The target was a fibronectin type-III domain-containing protein from Actinomycetes.

Target sequence: MTVVKSLDTPPAVGNFDDTVLVQISSASYTEGVPEVGVTFVAPTSGRVLITIGGGLRDNGANATRVFMAPQVFEDDSDGTVVLSPTVGQYGIGSAGEQSEFMYYSRTSLLSDLTPGRVYYARVMHQTSNTPGSPTADIACREITVSPA

Starting nanobody sequence: DVQLVESGGGLVQAGGSLRLSCAASGFTFSDYNMYWGRQAPGKGREWVSGISWDGSTKAYASSVKGRFTISRDNAKNTLYLQMNNLKPEDTALYYCVKVLRPRRGATSRDDKYYYWGQGTQVTVSS

A model of the two together, with the target as the first chain:
Amino acid sequence: MTVVKSLDTPPAVGNFDDTVLVQISSASYTEGVPEVGVTFVAPTSGRVLITIGGGLRDNGANATRVFMAPQVFEDDSDGTVVLSPTVGQYGIGSAGEQSEFMYYSRTSLLSDLTPGRVYYARVMHQTSNTPGSPTADIACREITVSPA
Amino acid sequence: DVQLVESGGGLVQAGGSLRLSCAASGFTFSDYNMYWGRQAPGKGREWVSGISWDGSTKAYASSVKGRFTISRDNAKNTLYLQMNNLKPEDTALYYCVKVLRPRRGATSRDDKYYYWGQGTQVTVSS
């Protein structure tokens, strides 16, 4: 019988924020307030699944798309970046002119982590434009990291 | 030494308004995300609203969204909370809260990542 140690398959970790970010106007990825992130230890496989989620909307008037994506660092947010947020990879995004919250999630595989090393993962967000009277909102931001 | 001094609390009738202020000193205010928290009698601490260091991102608990407005004046080192259409359930001690790391949020909701002021009392009568 093979005994599985915690570093082989560490428990999933997650974080969730129940506030609403409102009137978002940053066209560069930023971490939001509060930041939503988790610290995790890389399993012996060196691989994790990252799931992010949130409710995204524009309230219509500005045709603003809203994007979320993970960012991962060695150690903590002052460490070396091992995954940068991007629109198409690992992330989620709304359509423009989406007046109602639609809830999106995405799970992605992150490989080539150093087994046993501590990492920090957080959700980031940005918008497609920066109108003078912003209408974009994000609700219920969530991140989970699971061993793979 | 970090100091956060809240003011502007008081007794108000339901439907009324108050504006809270937080005078900050002992750190470079414009480098830090800031929050308002509150604690109602017999309850745990609750996050009310947050604002990024540059003001580009604002967050509200769903219970106050549309009624409360957070703002900051980085030239005056002051954080504000405008509270409109107040309800009895808004009665609480309101705290100004500083994230310990500059230009970044905390990695968890653990109190060790935050500095809380002494608070200002808001009482809403029916």

Binding was never measured: every structure and effect described here was predicted by computer.

## Mutant 1: position 104

With proline in place of Arg104 in the nanobody's CDR3, predicted binding was reduced against the starting design, the first baseline. The arginine had hydrogen-bonded to target Ser77 and formed a salt bridge with neighbouring Asp78. Proline offers neither a charge nor a hydrogen-bond donor, which may explain the loss, although the mutant could not be placed reliably on the target.

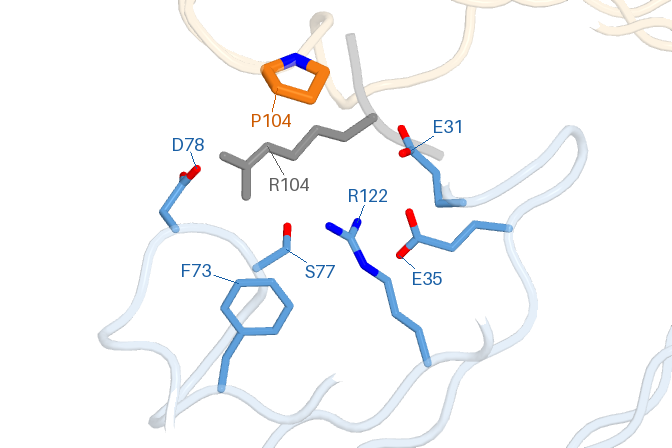
Proline (orange) in place of Arg104 (gray), laid onto the baseline pose, with target residues including Ser77 and Asp78 in blue. Here and below, any dashes link polar atoms that lie close in one sampled model; the text follows the consensus of the predictions, so the two can differ.

## Mutant 2: positions 101, 103 and 107

Lysine in place of Arg101, asparagine in place of Arg103 and glutamine in place of Thr107, all in CDR3, reduced predicted binding. Arg101 had engaged target Ser77 and Asp78, Thr107 had rested against target Tyr120, and Arg103 had only grazed the surface. The new contacts were uncertain, and no single swap could be blamed.

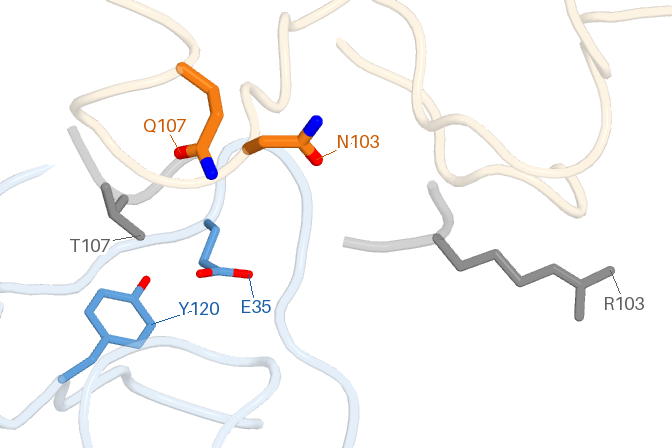
Glutamine in place of Thr107 and asparagine in place of Arg103, on the baseline pose, with target Glu35 and Tyr120.

## Mutant 3: positions 56, 101 and 103

This mutant carried glycine in place of Ser56 in CDR2, with tyrosine in place of Arg101 and asparagine in place of Arg103 in CDR3. Predicted binding was reduced, and no dependable pose emerged. Ser56 and Arg103 had made little contact, so one suspect was the loss of Arg101's salt bridge to target Asp78, which neutral tyrosine cannot form.

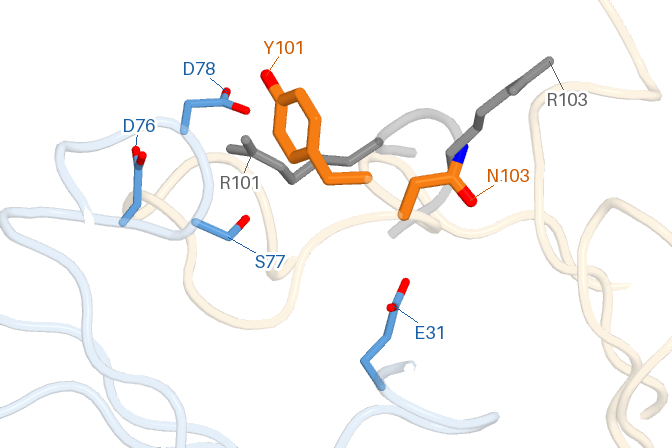
Tyrosine in place of Arg101 and asparagine in place of Arg103, on the baseline pose, with target Asp76, Ser77 and Asp78.

## Mutant 4: position 107

Leucine in place of Thr107 in CDR3 reduced predicted binding. The threonine had packed against target Tyr120. Leucine often suits an aromatic neighbour, but here its extra bulk or lack of a hydroxyl may have counted against it. Its own contacts could not be established.

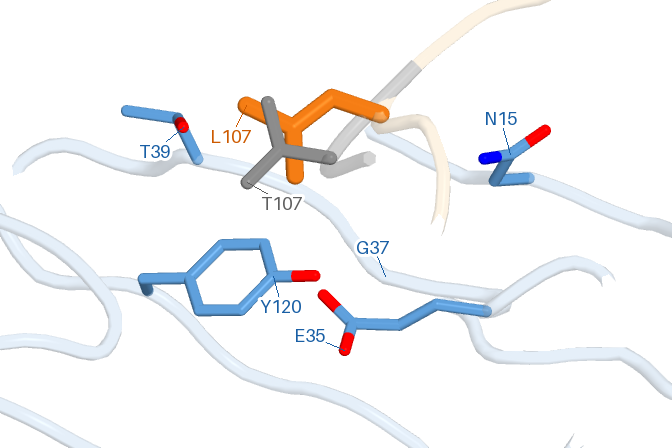
Leucine in place of Thr107, with target Glu35, Thr39 and Tyr120.

## Mutant 5: position 107

With isoleucine in place of the binder's Thr107, predicted binding was also reduced, and the pose was uncertain. Isoleucine keeps threonine's branching near the backbone, so that shape alone was not enough. Together with leucine, it suggested that this baseline preferred a small, polar residue beside target Tyr120.

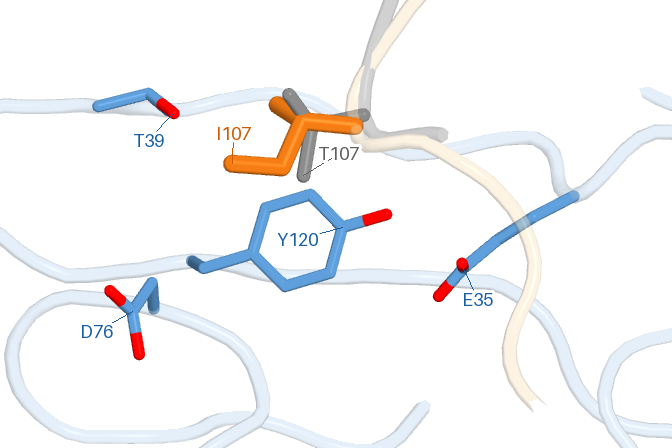
Isoleucine in place of Thr107, with target Thr39, Asp76 and Tyr120.

## Mutant 6: positions 35, 50 and 101

Histidine in place of Tyr35 in CDR1, tyrosine in place of Gly50 in CDR2 and lysine in place of Arg101 in CDR3 together reduced predicted binding. Tyr35 had covered target Val33 and Pro34, Gly50 had just reached that valine, and Arg101 had paired with target Asp78. Rearranging the rings over the hydrophobic patch may have spoiled the fit, but there was no trustworthy pose to confirm it.

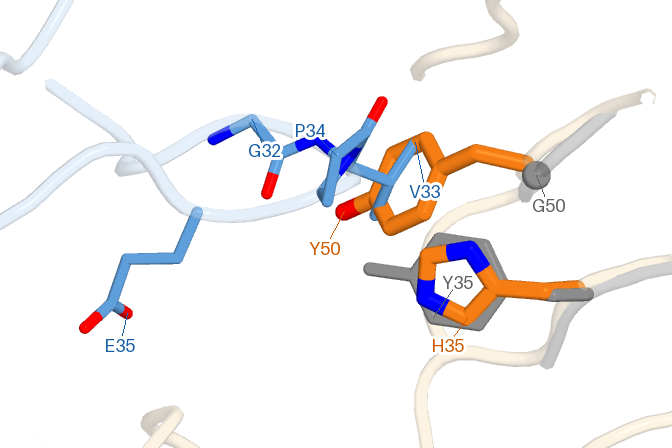
Histidine in place of Tyr35 and tyrosine in place of Gly50, on the baseline pose, with target Val33 and Pro34.

## Mutant 7: positions 33, 57 and 59

Leucine in place of Asn33 in CDR1 came with phenylalanine in place of Thr57 and methionine in place of Ala59 in CDR2. Predicted binding was reduced. The original residues had all lain against target Val33, and the CDR2 pair against target Leu21 too. Larger side chains may have crowded this nonpolar surface despite matching its chemistry, though their placement was unresolved.

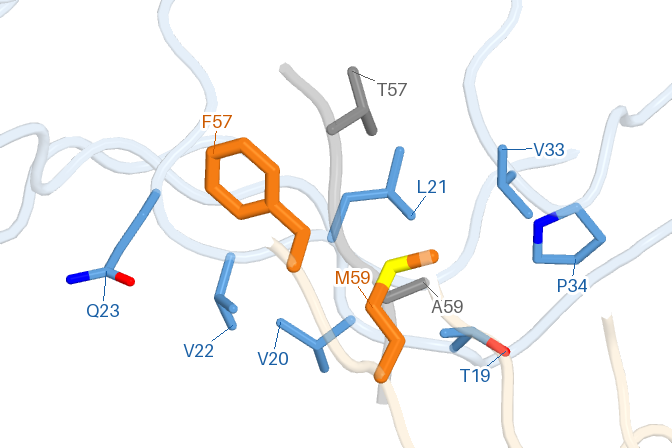
Methionine in place of Ala59 and phenylalanine in place of Thr57, with target Leu21 and Val33.

## Mutant 8: positions 104, 106 and 107

In CDR3, glutamate in place of Arg104, serine in place of Ala106 and leucine in place of Thr107 reduced predicted binding. The pose was left in doubt. Reversing the charge that had paired with target Asp78 plausibly caused repulsion, but the leucine had already been unfavorable alone.

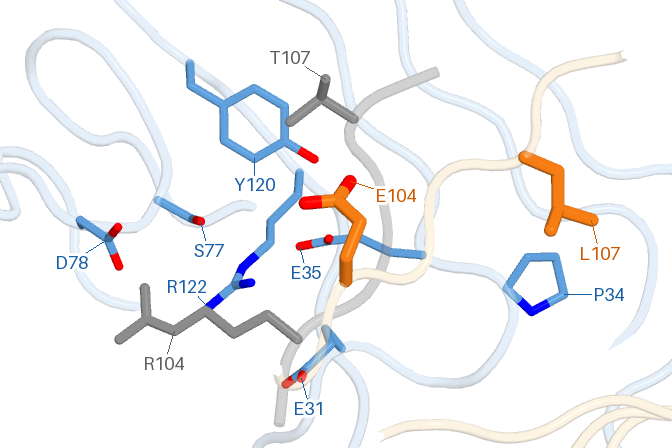
Glutamate in place of Arg104 and leucine in place of Thr107, with target Ser77, Asp78 and Tyr120.

## Mutant 9: positions 52, 107 and 109

When lysine in place of Ser52 in CDR2 joined isoleucine in place of Thr107 and proline in place of Arg109 in CDR3, predicted binding was reduced. Arg109 had formed a salt bridge with target Asp17 and a hydrogen bond to the backbone of target Phe16. Proline's side chain could supply neither, but the accompanying swaps and an unreliable pose left the cause open.

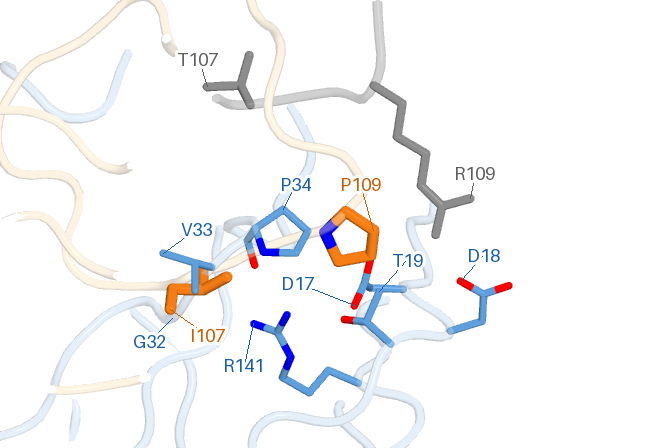
Isoleucine in place of Thr107 and proline in place of Arg109, on the baseline pose, with target Asp17 and Pro34.

## Mutant 10: position 105

Proline in place of Gly105 in CDR3 reduced predicted binding. The glycine's backbone had hydrogen-bonded to target Glu35, whereas the mutant found no clear placement. Proline restricts the backbone and may have kept the loop from taking a suitable shape.

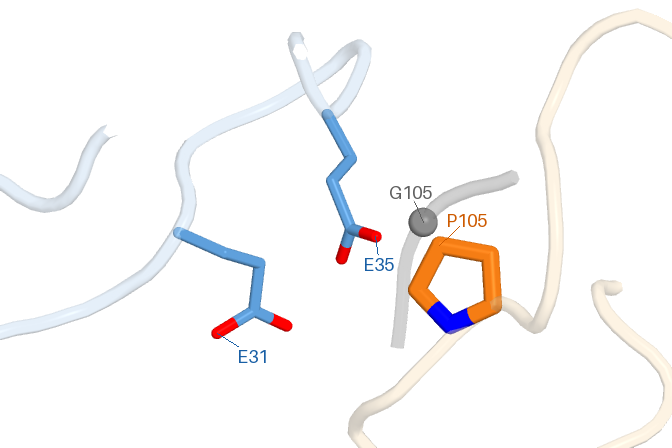
Proline in place of Gly105, with target Glu31 and Glu35.

## Mutant 11: position 105

With tryptophan in place of the binder's Gly105, predicted binding was reduced, and the starting design remained the baseline. Where the backbone had approached target Glu35 closely, there may have been no room for so large a ring. The modelled complex was too uncertain to show this directly.

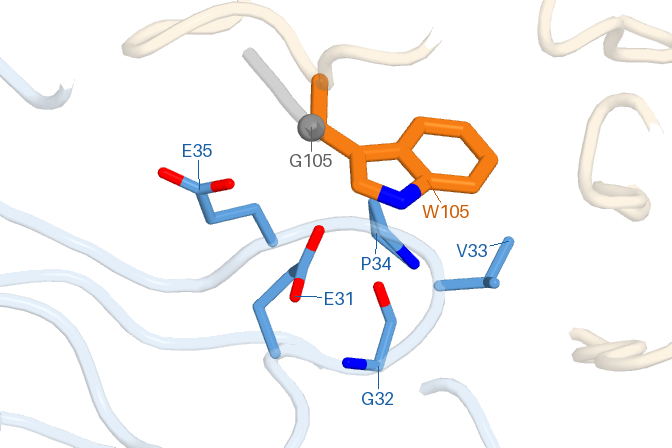
Tryptophan in place of Gly105, with target Glu31, Pro34 and Glu35.

## Mutant 12: positions 52, 53 and 105

Asparagine in place of Ser52 and arginine in place of Trp53 in CDR2, with serine in place of Gly105 in CDR3, greatly improved predicted binding. This mutant became the baseline.

Trp53 had made no lasting contact, whereas Arg53 formed a salt bridge with target Glu31. Asn52 touched the target only lightly, as its predecessor had. Ser105 gave up the backbone hydrogen bond to target Glu35 and skimmed target Gly37, Val38, Thr39 and Tyr120.

The whole binder also shifted. Its Asn33 gained a hydrogen bond to target Glu31, while its Ser56 paired backbones with target Ser25 and packed against target Ser26. In exchange, framework Tyr60 and Lys65 let go of target Val20, and binder Arg104 lost a hydrogen bond to target Ser77. The new charge pair was an attractive explanation, but none of these swaps was tested alone.

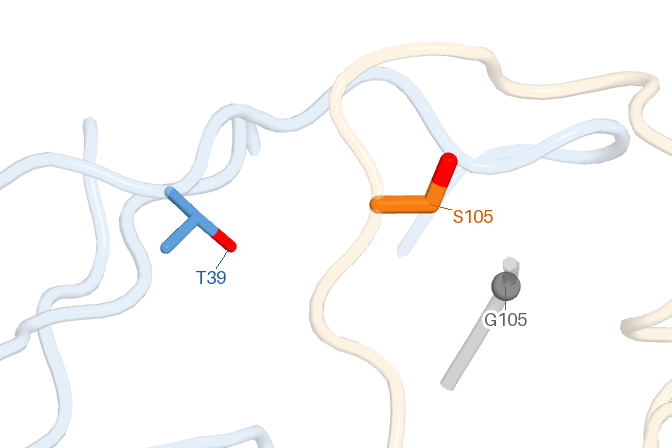
Serine in place of Gly105, with the old binder laid onto the new pose and target Thr39 shown.

## Mutant 13: position 108

Methionine in place of Ser108 in CDR3 sharply reduced predicted binding against the new baseline. Serine had sat against target Pro34, but methionine made no consistent contact. Binder Tyr35 also lost its packing on that proline, and binder Pro102 came away from target Asp76 and Asp78. The longer side chain probably did not fit and unsettled the surrounding interface.

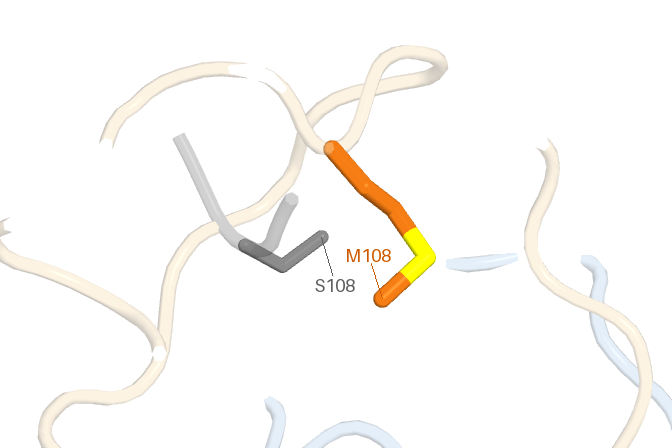
Methionine in place of Ser108, with the old binder laid onto the new pose.

## Mutant 14: position 99

With glutamate in place of Val99 in CDR3, predicted binding was improved, and the swap joined the baseline. Valine had not engaged the target steadily. Glutamate lay near target Glu31 and Glu35, where like charges would ordinarily repel, so the contacts did not explain the gain.

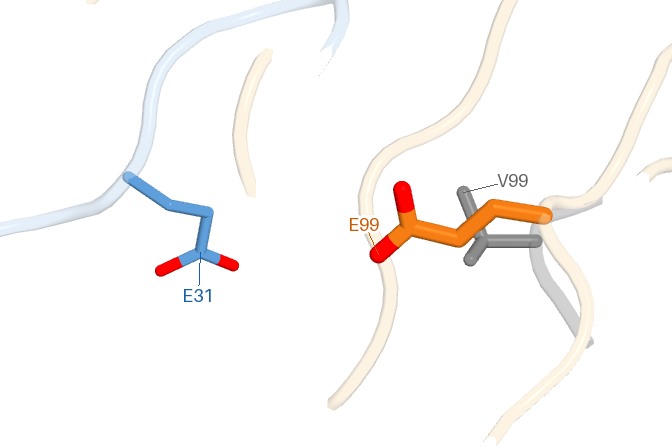
Glutamate in place of Val99, with target Glu31.

## Mutant 15: position 103

Valine in place of Arg103 in CDR3 greatly reduced predicted binding. Though marginal in the starting pose, this arginine had come to pack against target Glu35, Ser77 and Tyr120, with its backbone hydrogen-bonded to that serine. Valine kept only the tyrosine contact, and binder Ser56 and Thr57 lost their hydrogen bonds to target Ser26. A short, branched side chain apparently could not span the same surface.

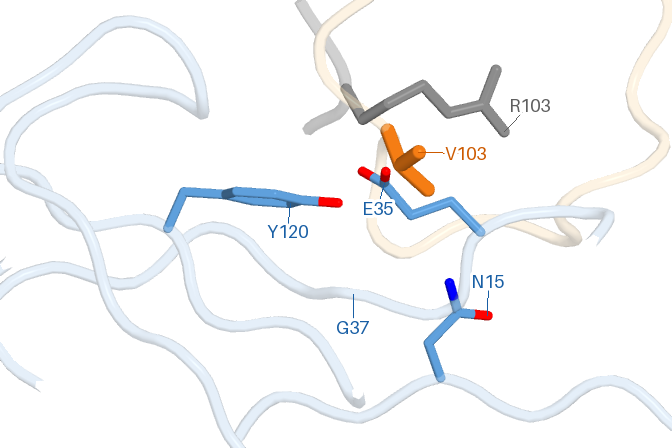
Valine in place of Arg103, with the old binder laid onto the new pose, beside target Glu35 and Tyr120.

## Mutant 16: positions 53, 108 and 109

The binder next carried histidine in place of Arg53, tyrosine in place of Ser108 and leucine in place of Arg109. Predicted binding was strongly reduced, with no credible pose. The arginines had formed salt bridges with target Glu31 and Asp17 respectively, and Ser108 had hydrogen-bonded to that aspartate. Both lost positive charge and added bulk near target Pro34 could have contributed.

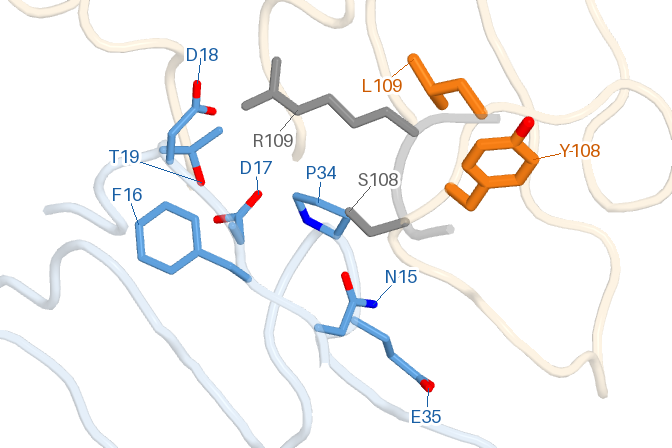
Tyrosine in place of Ser108 and leucine in place of Arg109, with target Asp17, Thr19 and Pro34.

## Mutant 17: positions 33, 57 and 103

Serine in place of Asn33, asparagine in place of Thr57 and glycine in place of Arg103, one swap in each CDR, left predicted binding much reduced. Asn33 had hydrogen-bonded to target Glu31 and the backbone of target Gly32. Thr57 had combined packing on target Leu21 and His125 with hydrogen bonds to target Ser26 and His125. Glycine also removed Arg103's broad packing surface, but the new geometry was unclear and the effects could not be separated.

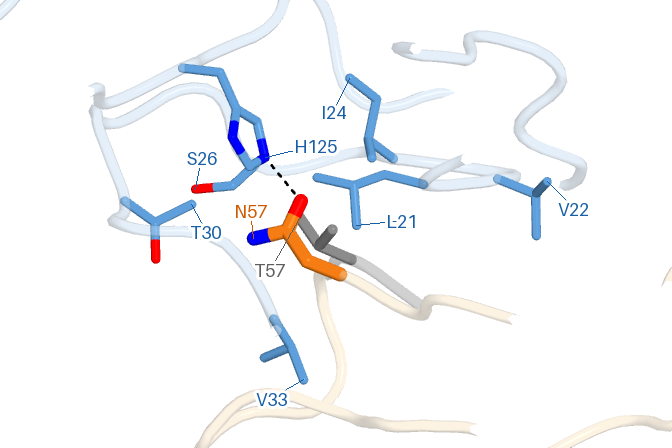
Asparagine in place of Thr57, with target Leu21, Ser26 and His125.

## Mutant 18: position 109

With glutamate in place of Arg109 in CDR3, predicted binding was greatly reduced. Arginine had made a salt bridge with target Asp17 and a hydrogen bond to target Thr19. Glutamate held no stable contact, probably because the aspartate repelled it. The disruption spread: binder Asn33 and Ser56 lost hydrogen bonds to target Glu31 and Ser26 respectively, and binder Tyr35 lost its packing on target Pro34.

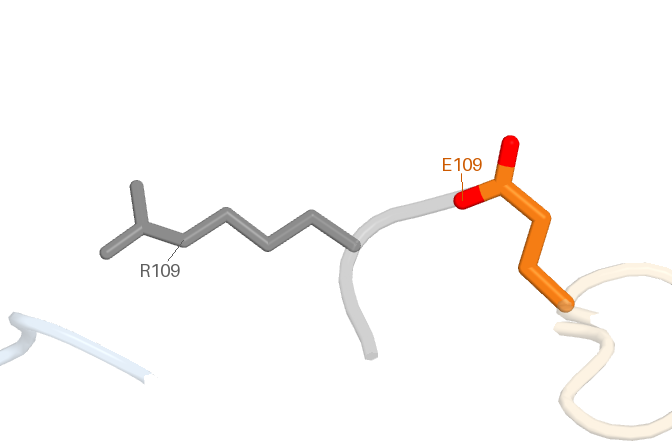
Glutamate in place of Arg109, with the old binder laid onto the new pose.

## The final design and its lessons

The best design was mutant 14, with predicted binding greatly improved over the start and a confidently modelled interface. It carried asparagine in place of Ser52, arginine in place of Trp53, glutamate in place of Val99 and serine in place of Gly105.

Final nanobody sequence: DVQLVESGGGLVQAGGSLRLSCAASGFTFSDYNMYWGRQAPGKGREWVSGINRDGSTKAYASSVKGRFTISRDNAKNTLYLQMNNLKPEDTALYYCVKELRPRRSATSRDDKYYYWGQGTQVTVSS

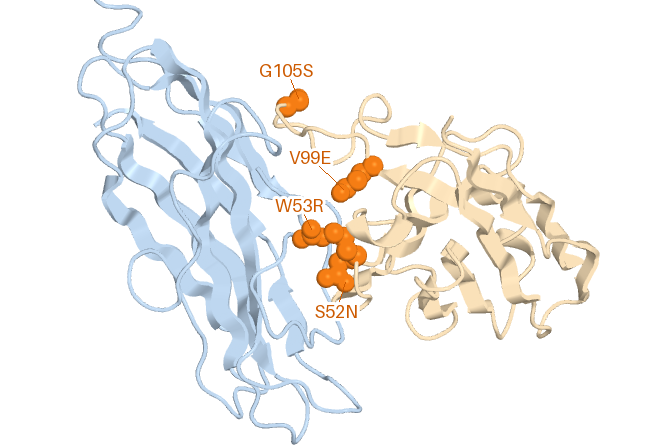
The final complex, with the target in pale blue, the binder in pale orange and the side chains changed from the start as orange spheres.

The predictions favored a binder that met this target's acidic residues with arginines: Arg53 at target Glu31, Arg104 at target Asp76 and Arg109 at target Asp17. They also favored the long side chain of binder Arg103 across target Glu35, Ser77 and Tyr120. Single swaps in the shifted pose supported Arg103 and Arg109 most directly. Charge matching was not the whole story, since binder Glu99 helped despite its acidic neighbours.

Elsewhere, the favored binder kept aromatic Tyr35 over target Val33 and Pro34, and Pro102 against target Asp76 and Asp78. Its compact polar residues, Asn33, Ser56, Thr57 and Ser108, both packed and hydrogen-bonded, while the backbones of its Ser56 and Lys58 paired with target Ser25 and Val22.

The predictions argued against reversing the charge at binder position 109, shortening 103 or enlarging 108. In the starting pose, they also disfavored proline at 104 or 105, tryptophan at 105 and larger hydrophobic residues at 107. Overall, they favored well-placed arginines and small polar side chains over added hydrophobic bulk.